The target is a SLOG family protein from Streptomyces, or possibly one domain of it.

Target sequence: MKILVTGSRDWEDAATVERAIFHALYETKTAHRESVLIHGACPTGADAQAARYATAMGMHVLAVPAQWDRWGKSAGYIRNGEMIDLDPDVCLAFIRSRSRGASMTADLAEKAGIETRRVLA

Starting binder, an 84-residue miniprotein: MAVEEIFAKFKERMRKALDKGDAEFEAQVADLTWEVLFELYDEAKKKAKENGEEEVTEEFEDELFKKLREGMRSIFEERRKRKQ

Predicted structure:
């Protein structure tokens, strides 16, 4: 199972991120060994929280960093498209109000036909 | 099986992994933790349904996750002490 996490860089509630990842695996009865957590390599917020949880719980983790030196201001948008192109089974989006980046990735996932779950704070 | 019995079996099964090499130990602890999470959550859902409740509460979920993290931390600490 491929689980895409996106979210605000200032997301604080790690327990909510952990619960969402647990439920994604539980609902499908998917083994953690058969799962990968995909995230945008943000050092804070939902990405960091999800990466730490997935690592501690023995899941595979795939970080997809933006290439700022290569693409400049377009790097974040390009990276988000690369994550969608990996064809995640579900997108978990943790959005504080006014977060454009997290909302944009969730919108892209939804348009691509990916089951998308938004948690708003 | 009662939640306390599941936790007791979890702790005993983790102790059996202590004799393994580092990579196998980590893999078995992760495997056991997920197995127990699913089993405990199945039991919690069954109990909620029997009591006429629709869902397991977030508070119960948080306590489950906390207890399992404590169990994992404890077994990794025990392993570290054996290597000293």
């Amino acid at each position: 199972m491929k689980i895409l996490v996106t979210g605000s860089r200032d997301w604080e509630d790690a327990a909510t991120v952990e619960r969402a990842i647990f439920h994604a695996l539980y609902e499908t009865k998917t083994a953690h060994r058969e799962s990968v957590l995909i995230h945008g390599a943000c050092p804070t917020g939902a990405d960091a929280q999800a990466a730490r949880y997935a690592t501690a719980m023995g899941m595979h983790v795939l970080a997809v960093p933006a290439q700022w030196d290569r693409w400049g201001k377009s790097a974040g948008y390009i990276r988000n498209g690369e994550m969608i192109d990996l064809d995640p089974d579900v997108c978990l989006a943790f959005i504080r109000s006014r977060s454009r980046g997290a909302s944009m990735t969730a919108d892209l996932a939804e348009k691509a036909g990916i089951e998308t779950r938004r948690v708003l704070a | 099986m009662a939640v306390e019995e599941i936790f007791a079996k979890f702790k005993e099964r983790m102790r059996k992994a202590l004799d393994k090499g580092d990579a196998e130990f980590e893999a078995q602890v992760a495997d056991l933790t997920w197995e127990v999470l699913f089993e405990l959550y199945d039991e919690a859902k069954k109990k909620a349904k029997e009591n006429g409740e629709e869902e397991v509460t977030e508070e119960f979920e948080d306590e489950l996750f906390k207890k399992l993290r404590e169990g994992m931390r404890s077994i990794f600490e025990e392993r570290r002490k054996r290597k000293q």

The target's site is mostly helical. F22, L25, Y26, M57 and M59 form a hydrophobic patch, bordered by E18, R19, H23, K29, H32 and R33. The binder meets it with its second and third helices.

Every structure and effect here is computed: a predicted interface score, rather than an experiment, settles each comparison. Each variant mutates the best binder so far, called the template.

## L37Y/F38K

What happens when two hydrophobic residues become more polar? Binder L37 rests on target F22, while F38 touches target F22, L25, Y26 and K29.

Computed binding drops sharply, and no reliable pose emerges. Placing lysine's charge against the hydrophobic patch is a plausible cause, though the larger tyrosine may also crowd it.

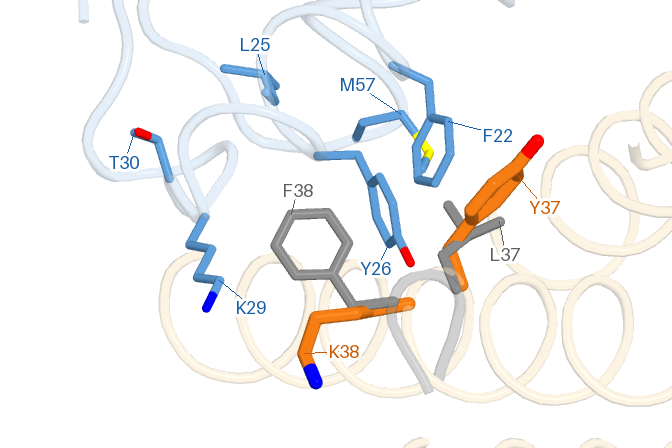
F38K and L37Y, with old side chains in gray and new in orange, near target F22, L25, Y26 and K29 in blue. Here and below, any dashes link polar atoms that lie close in one sampled model; a bond that most other predictions lack is treated as absent in the text.

## W34Y/F38L/F65P/R69P

How do smaller side chains in helix 2 combine with prolines in helix 3? Binder W34 and F38 cover the hydrophobic patch, F65 touches target R19 and F22, and R69 pairs with target E18.

This variant is far inferior by the score, and its placement is uncertain. The prolines probably disrupt helix 3, obscuring the effects of the other mutations.

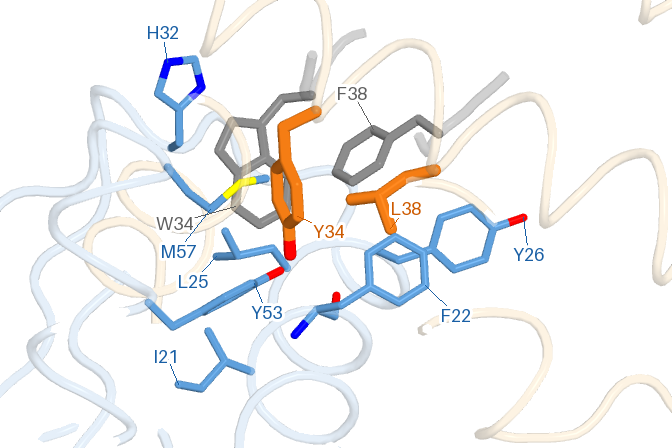
W34Y and F38L, overlaid on the template's pose, near target F22, L25, H32 and M57.

## Y41M/E61W

Can one position give up a ring while another gains one? Binder Y41 lies against target F22, H23 and Y26, while E61 touches target R19 and hydrogen-bonds to H23.

Computed binding goes down. M41 still touches target F22 and Y26, and W61 reaches R19 and F22. Neither retains contact with target H23, which may explain the loss.

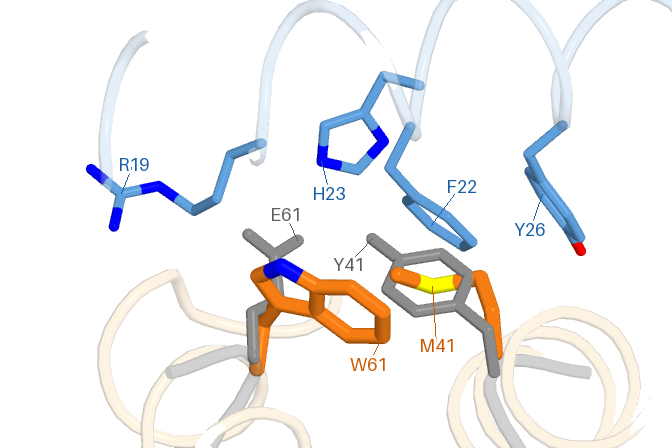
Y41M and E61W beside target R19, F22, H23 and Y26.

## A27N/A30Q/V36T/E61V

What do three polar side chains and a valine bring? Binder A27 grazes target R33, and A30 grazes target H32, M57 and G58. V36 has no lasting contact, while E61 meets target R19 and H23.

The variant is superior by the score and becomes the template. N27 hydrogen-bonds to target R33, Q30 settles against target M57 and G58, and T36 stays off the interface. V61 keeps target R19 but gives up the H23 bond. Fuller contact at the site's edge may be what helps, though no mutation is tested alone.

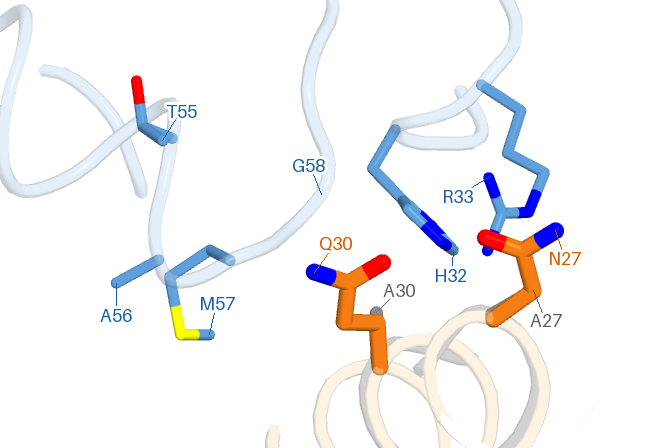
A30Q and A27N near target H32, R33, M57 and G58.

## N27Y/M72F

Is there room for aromatic rings at the edge? Binder N27 bonds to target R33 through backbone and side chain, and M72 brushes target A56 and M57.

By the score, the variant is inferior. Y27 loses the side-chain bond, F72 leans on target A56, and binder D31 lets go of target H32. The lost polar contacts may outweigh the added packing.

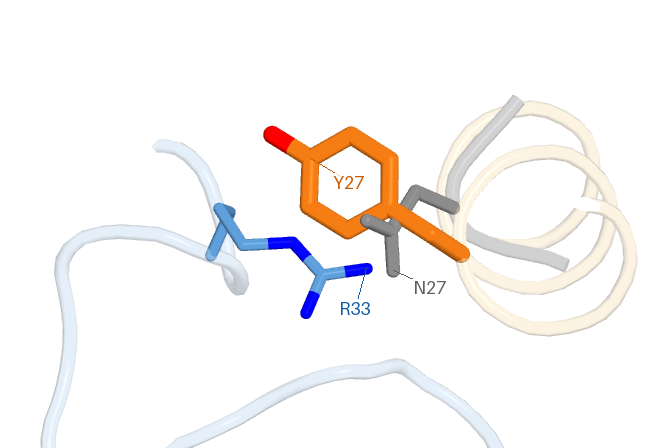
N27Y beside target R33.

## D31F/E58Q/D62E/R69Q

What if four charged residues change together? Binder D31 forms a salt bridge with target R33, E58 and D62 with target R19, and R69 with target E18.

Computed binding falls steeply, leaving no trustworthy pose. Three of these positions lose their charge, so weaker electrostatic pairing is a likely cause.

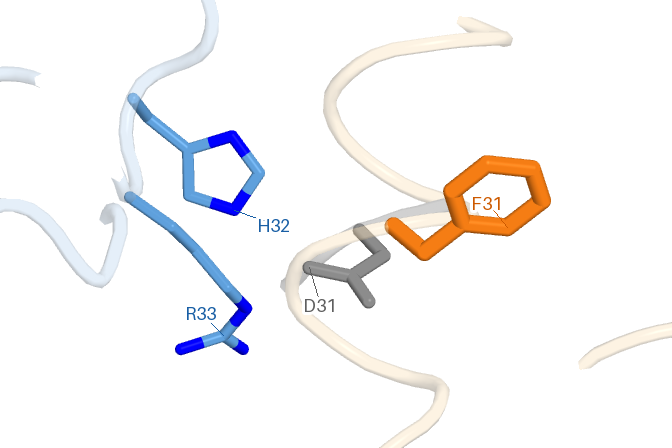
D31F, overlaid on the template's pose, near target H32 and R33.

## D62E/F65W

How does helix 3 take larger side chains of similar chemistry? Binder D62 pairs with target R19, and F65 sits against target E18, R19 and F22.

The result is far inferior by the score. With no dependable pose to inspect, crowding around target R19 is only a guess.

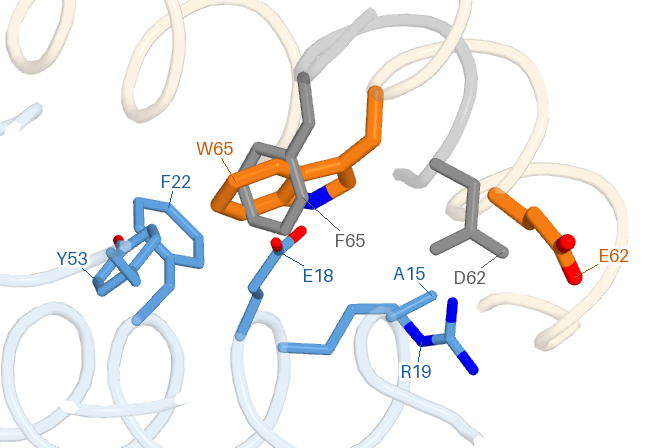
F65W and D62E near target E18, R19, F22 and Y53.

## D31F/F38H/Y41T

Can helix 2 rearrange its polar and hydrophobic residues? Binder D31 engages target H32 and R33, while F38 and Y41 both touch target F22 and Y26.

Computed binding goes far down, and the binder cannot be placed reliably. The mutations probably mismatch both surfaces, removing an acid beside arginine and presenting polar groups to the hydrophobic patch.

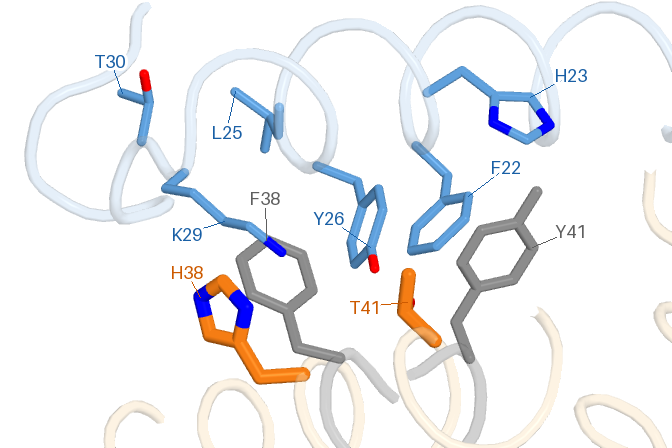
F38H and Y41T, overlaid on the template's pose, near target F22, H23, L25 and Y26.

## W34D/M72F

What does an acid do in place of tryptophan, alongside a new phenylalanine? Binder W34 touches target F22, L25, H32, M57 and M59 and hydrogen-bonds to the M57 backbone. M72 skims target A56 and M57.

The variant is far inferior by the score. D34 turns to target A31 and H32, F72 makes no stable contact, and binder N27 and Q30 lose contacts. A charge beside the hydrophobic patch may be costly, although M72F could contribute.

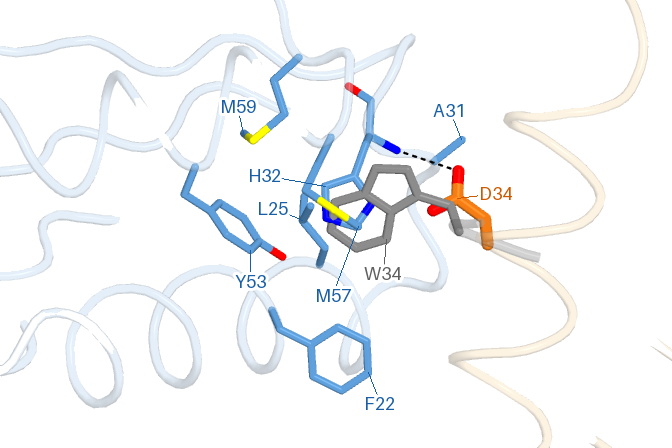
W34D among target F22, L25, A31, H32 and M57.

## E58D/L64M

Do two conservative swaps in helix 3 matter? Binder E58 forms a salt bridge with target R19, while L64 has no persistent contact.

Computed binding goes up, and both mutations enter the template. D58 keeps the salt bridge, and M64 just reaches target F22. The contacts change too little to explain the gain.

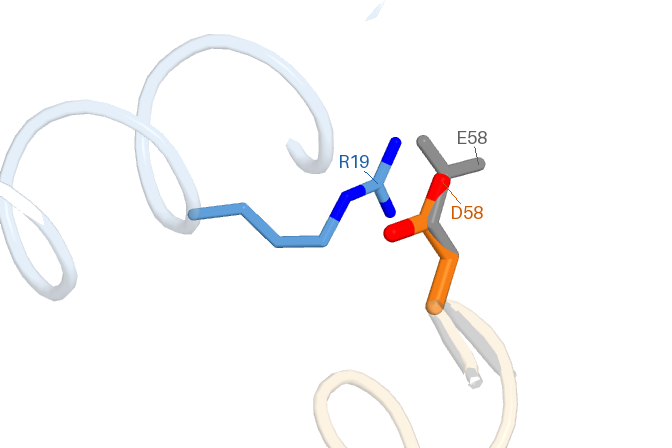
E58D beside target R19.

## R15Q/T33A/K83A

What follows from removing two positive charges and trimming a threonine? Binder R15 and K83 lie off the interface, and T33 rests on target M57.

This variant is superior by the score and is carried forward as the template. A33 only grazes target M57, while binder M72 now packs against it. Q15 and A83 remain out of contact. A more negative binder might suit the site's basic residues, but that cannot be separated from the repacking.

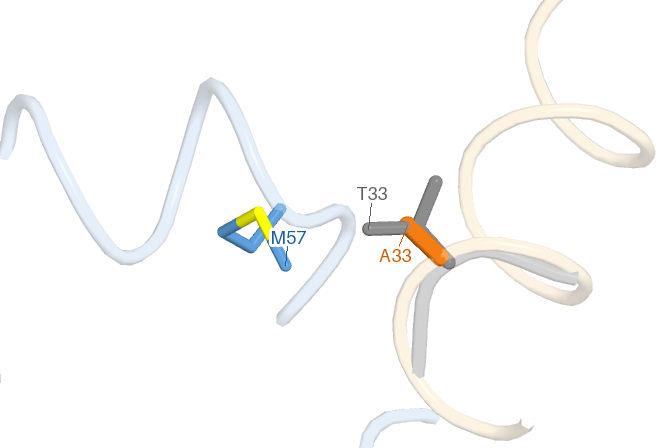
T33A beside target M57.

## Q30L/L37P

How do leucine and proline fare in helix 2? Binder Q30 now hydrogen-bonds to target R33 and the A56 backbone, besides touching M57 and G58. L37 contacts target F22.

Computed binding declines greatly. L30 touches only target G58, and although P37 still meets target F22, binder N27 and D31 lose hydrogen bonds. Proline may distort the helix that carries them all.

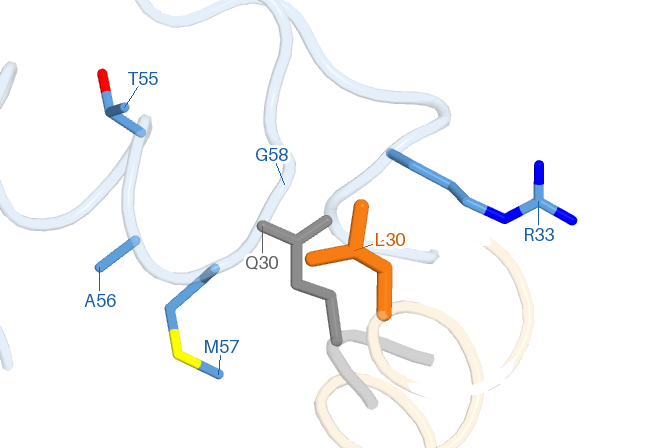
Q30L near target R33, A56, M57 and G58.

## A33G/D42W

What about shrinking one residue and enlarging another? Binder A33 brushes target M57, while D42 hydrogen-bonds to target Y26 and pairs with K29.

By the score, this is far inferior. G33 still brushes target M57, but W42 loses both polar interactions and hardly reaches target Y26. That loss, perhaps with glycine loosening the helix, is the likely reason.

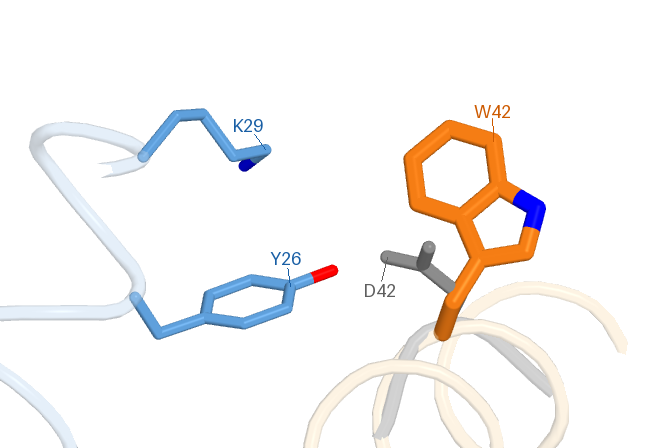
D42W beside target Y26 and K29.

## Q30Y/D58E

What happens with a ring at one end of the interface and a longer acid at the other? Binder Q30 bonds to target R33 and A56, and D58 pairs with target R19.

Computed binding is essentially unchanged, so the template stays. Y30 lies against target H32, M57 and G58, and E58 keeps the salt bridge. New packing may offset the lost hydrogen bonds.

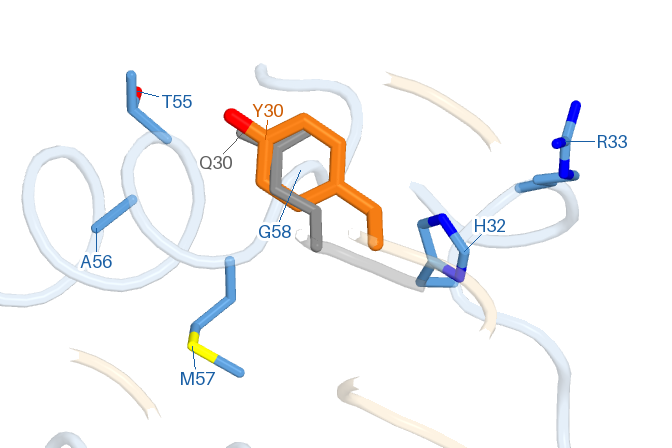
Q30Y near target H32, R33, M57 and G58.

## D31P/D58V/V61I/F65K

Can the interface shed two acids and take on an isoleucine and a lysine? Binder D31 holds target H32 and R33, while D58, V61 and F65 surround target R19.

Computed binding plunges, with no credible pose. Lost salt bridges, a helical proline and a positive charge near target R19 could each contribute.

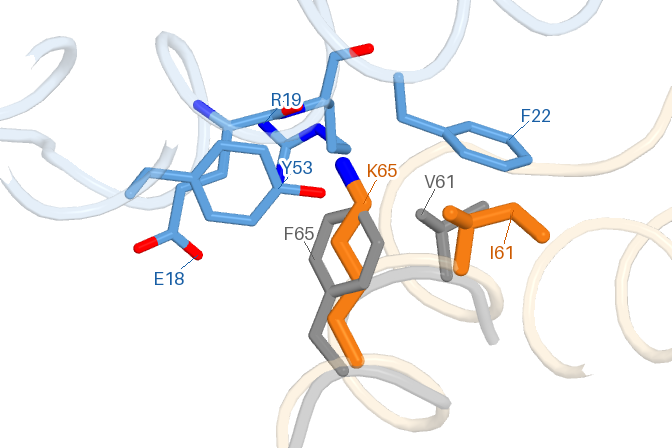
F65K and V61I, overlaid on the template's pose, near target E18, R19, F22 and Y53.

## D31G/L37F/F38L

What if leucine and phenylalanine trade places while an acid becomes glycine? Binder D31 engages target H32 and R33, L37 touches target F22, and F38 spans target F22, L25, Y26 and K29.

The variant proves far inferior by the score. F37 keeps target F22, but L38 reaches only Y26 and G31 scarcely meets R33. Thinner coverage of the patch and the missing salt bridge probably both matter.

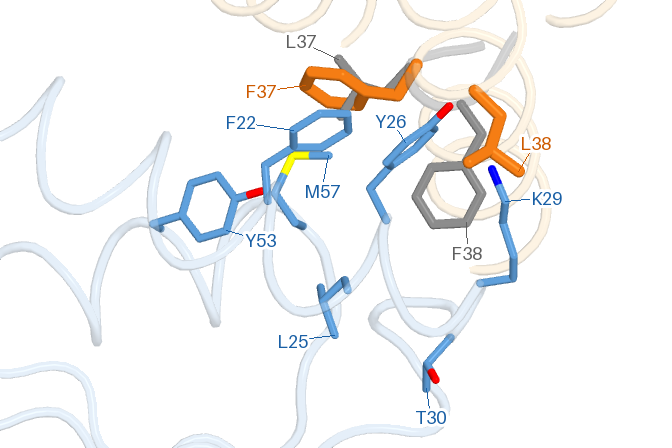
F38L and L37F near target F22, L25, Y26 and K29.

## Q30L/W34S/E55K/V61I

How does serine fare in place of tryptophan, with three accompanying mutations? Binder W34 covers the hydrophobic patch, Q30 bonds to target R33 and A56, and V61 touches target R19. E55, in a binder loop, has no regular contact.

Computed binding holds about level, and the template is retained. S34 hydrogen-bonds to target H32, which binder D31 releases. L30 touches target R33, M57 and G58, I61 keeps R19, and K55 stays clear. These contacts may compensate for the missing ring, suggesting that the earlier W34D variant suffers from more than lost bulk.

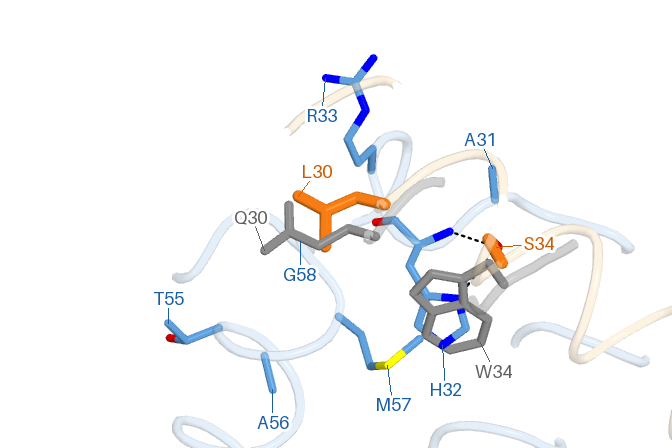
W34S and Q30L near target H32, R33, M57 and G58.

## What this target wants

The best design carries R15Q/A27N/A30Q/T33A/V36T/E58D/E61V/L64M/K83A. It is far superior to the start by the score, and its interface is predicted with confidence.

Final sequence: MAVEEIFAKFKERMQKALDKGDAEFENQVQDLAWETLFELYDEAKKKAKENGEEEVTDEFVDEMFKKLREGMRSIFEERRKRAQ

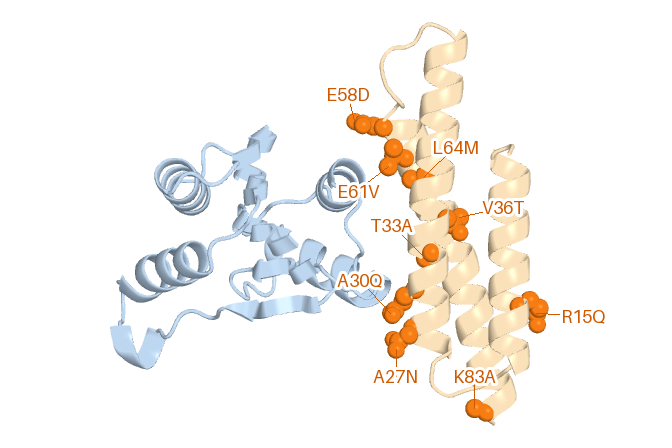
The final complex, with the target pale blue, the binder pale orange and side chains that differ from the start as orange spheres.

The predictions favor a hydrophobic center, with binder L37, F38, Y41 and F65 around target F22. Binder W34 extends that cover toward target M57, though serine is tolerated there in one combination.

Around the center, they favor complementary charges: binder D31 for target R33, D42 for target K29, D58 and D62 for target R19, and R69 for target E18. At the edges, the best binder uses N27 and Q30 for hydrogen bonds and V61 for packing, with position 30 also accepting tyrosine or leucine in some combinations.

Because mutations always come in groups, individual preferences remain inferences. Still, the predictions argue against prolines in the contacting helices, charges at binder positions 34, 38 or 65, smaller replacements for F38, and removing the acids that face the target's basic residues.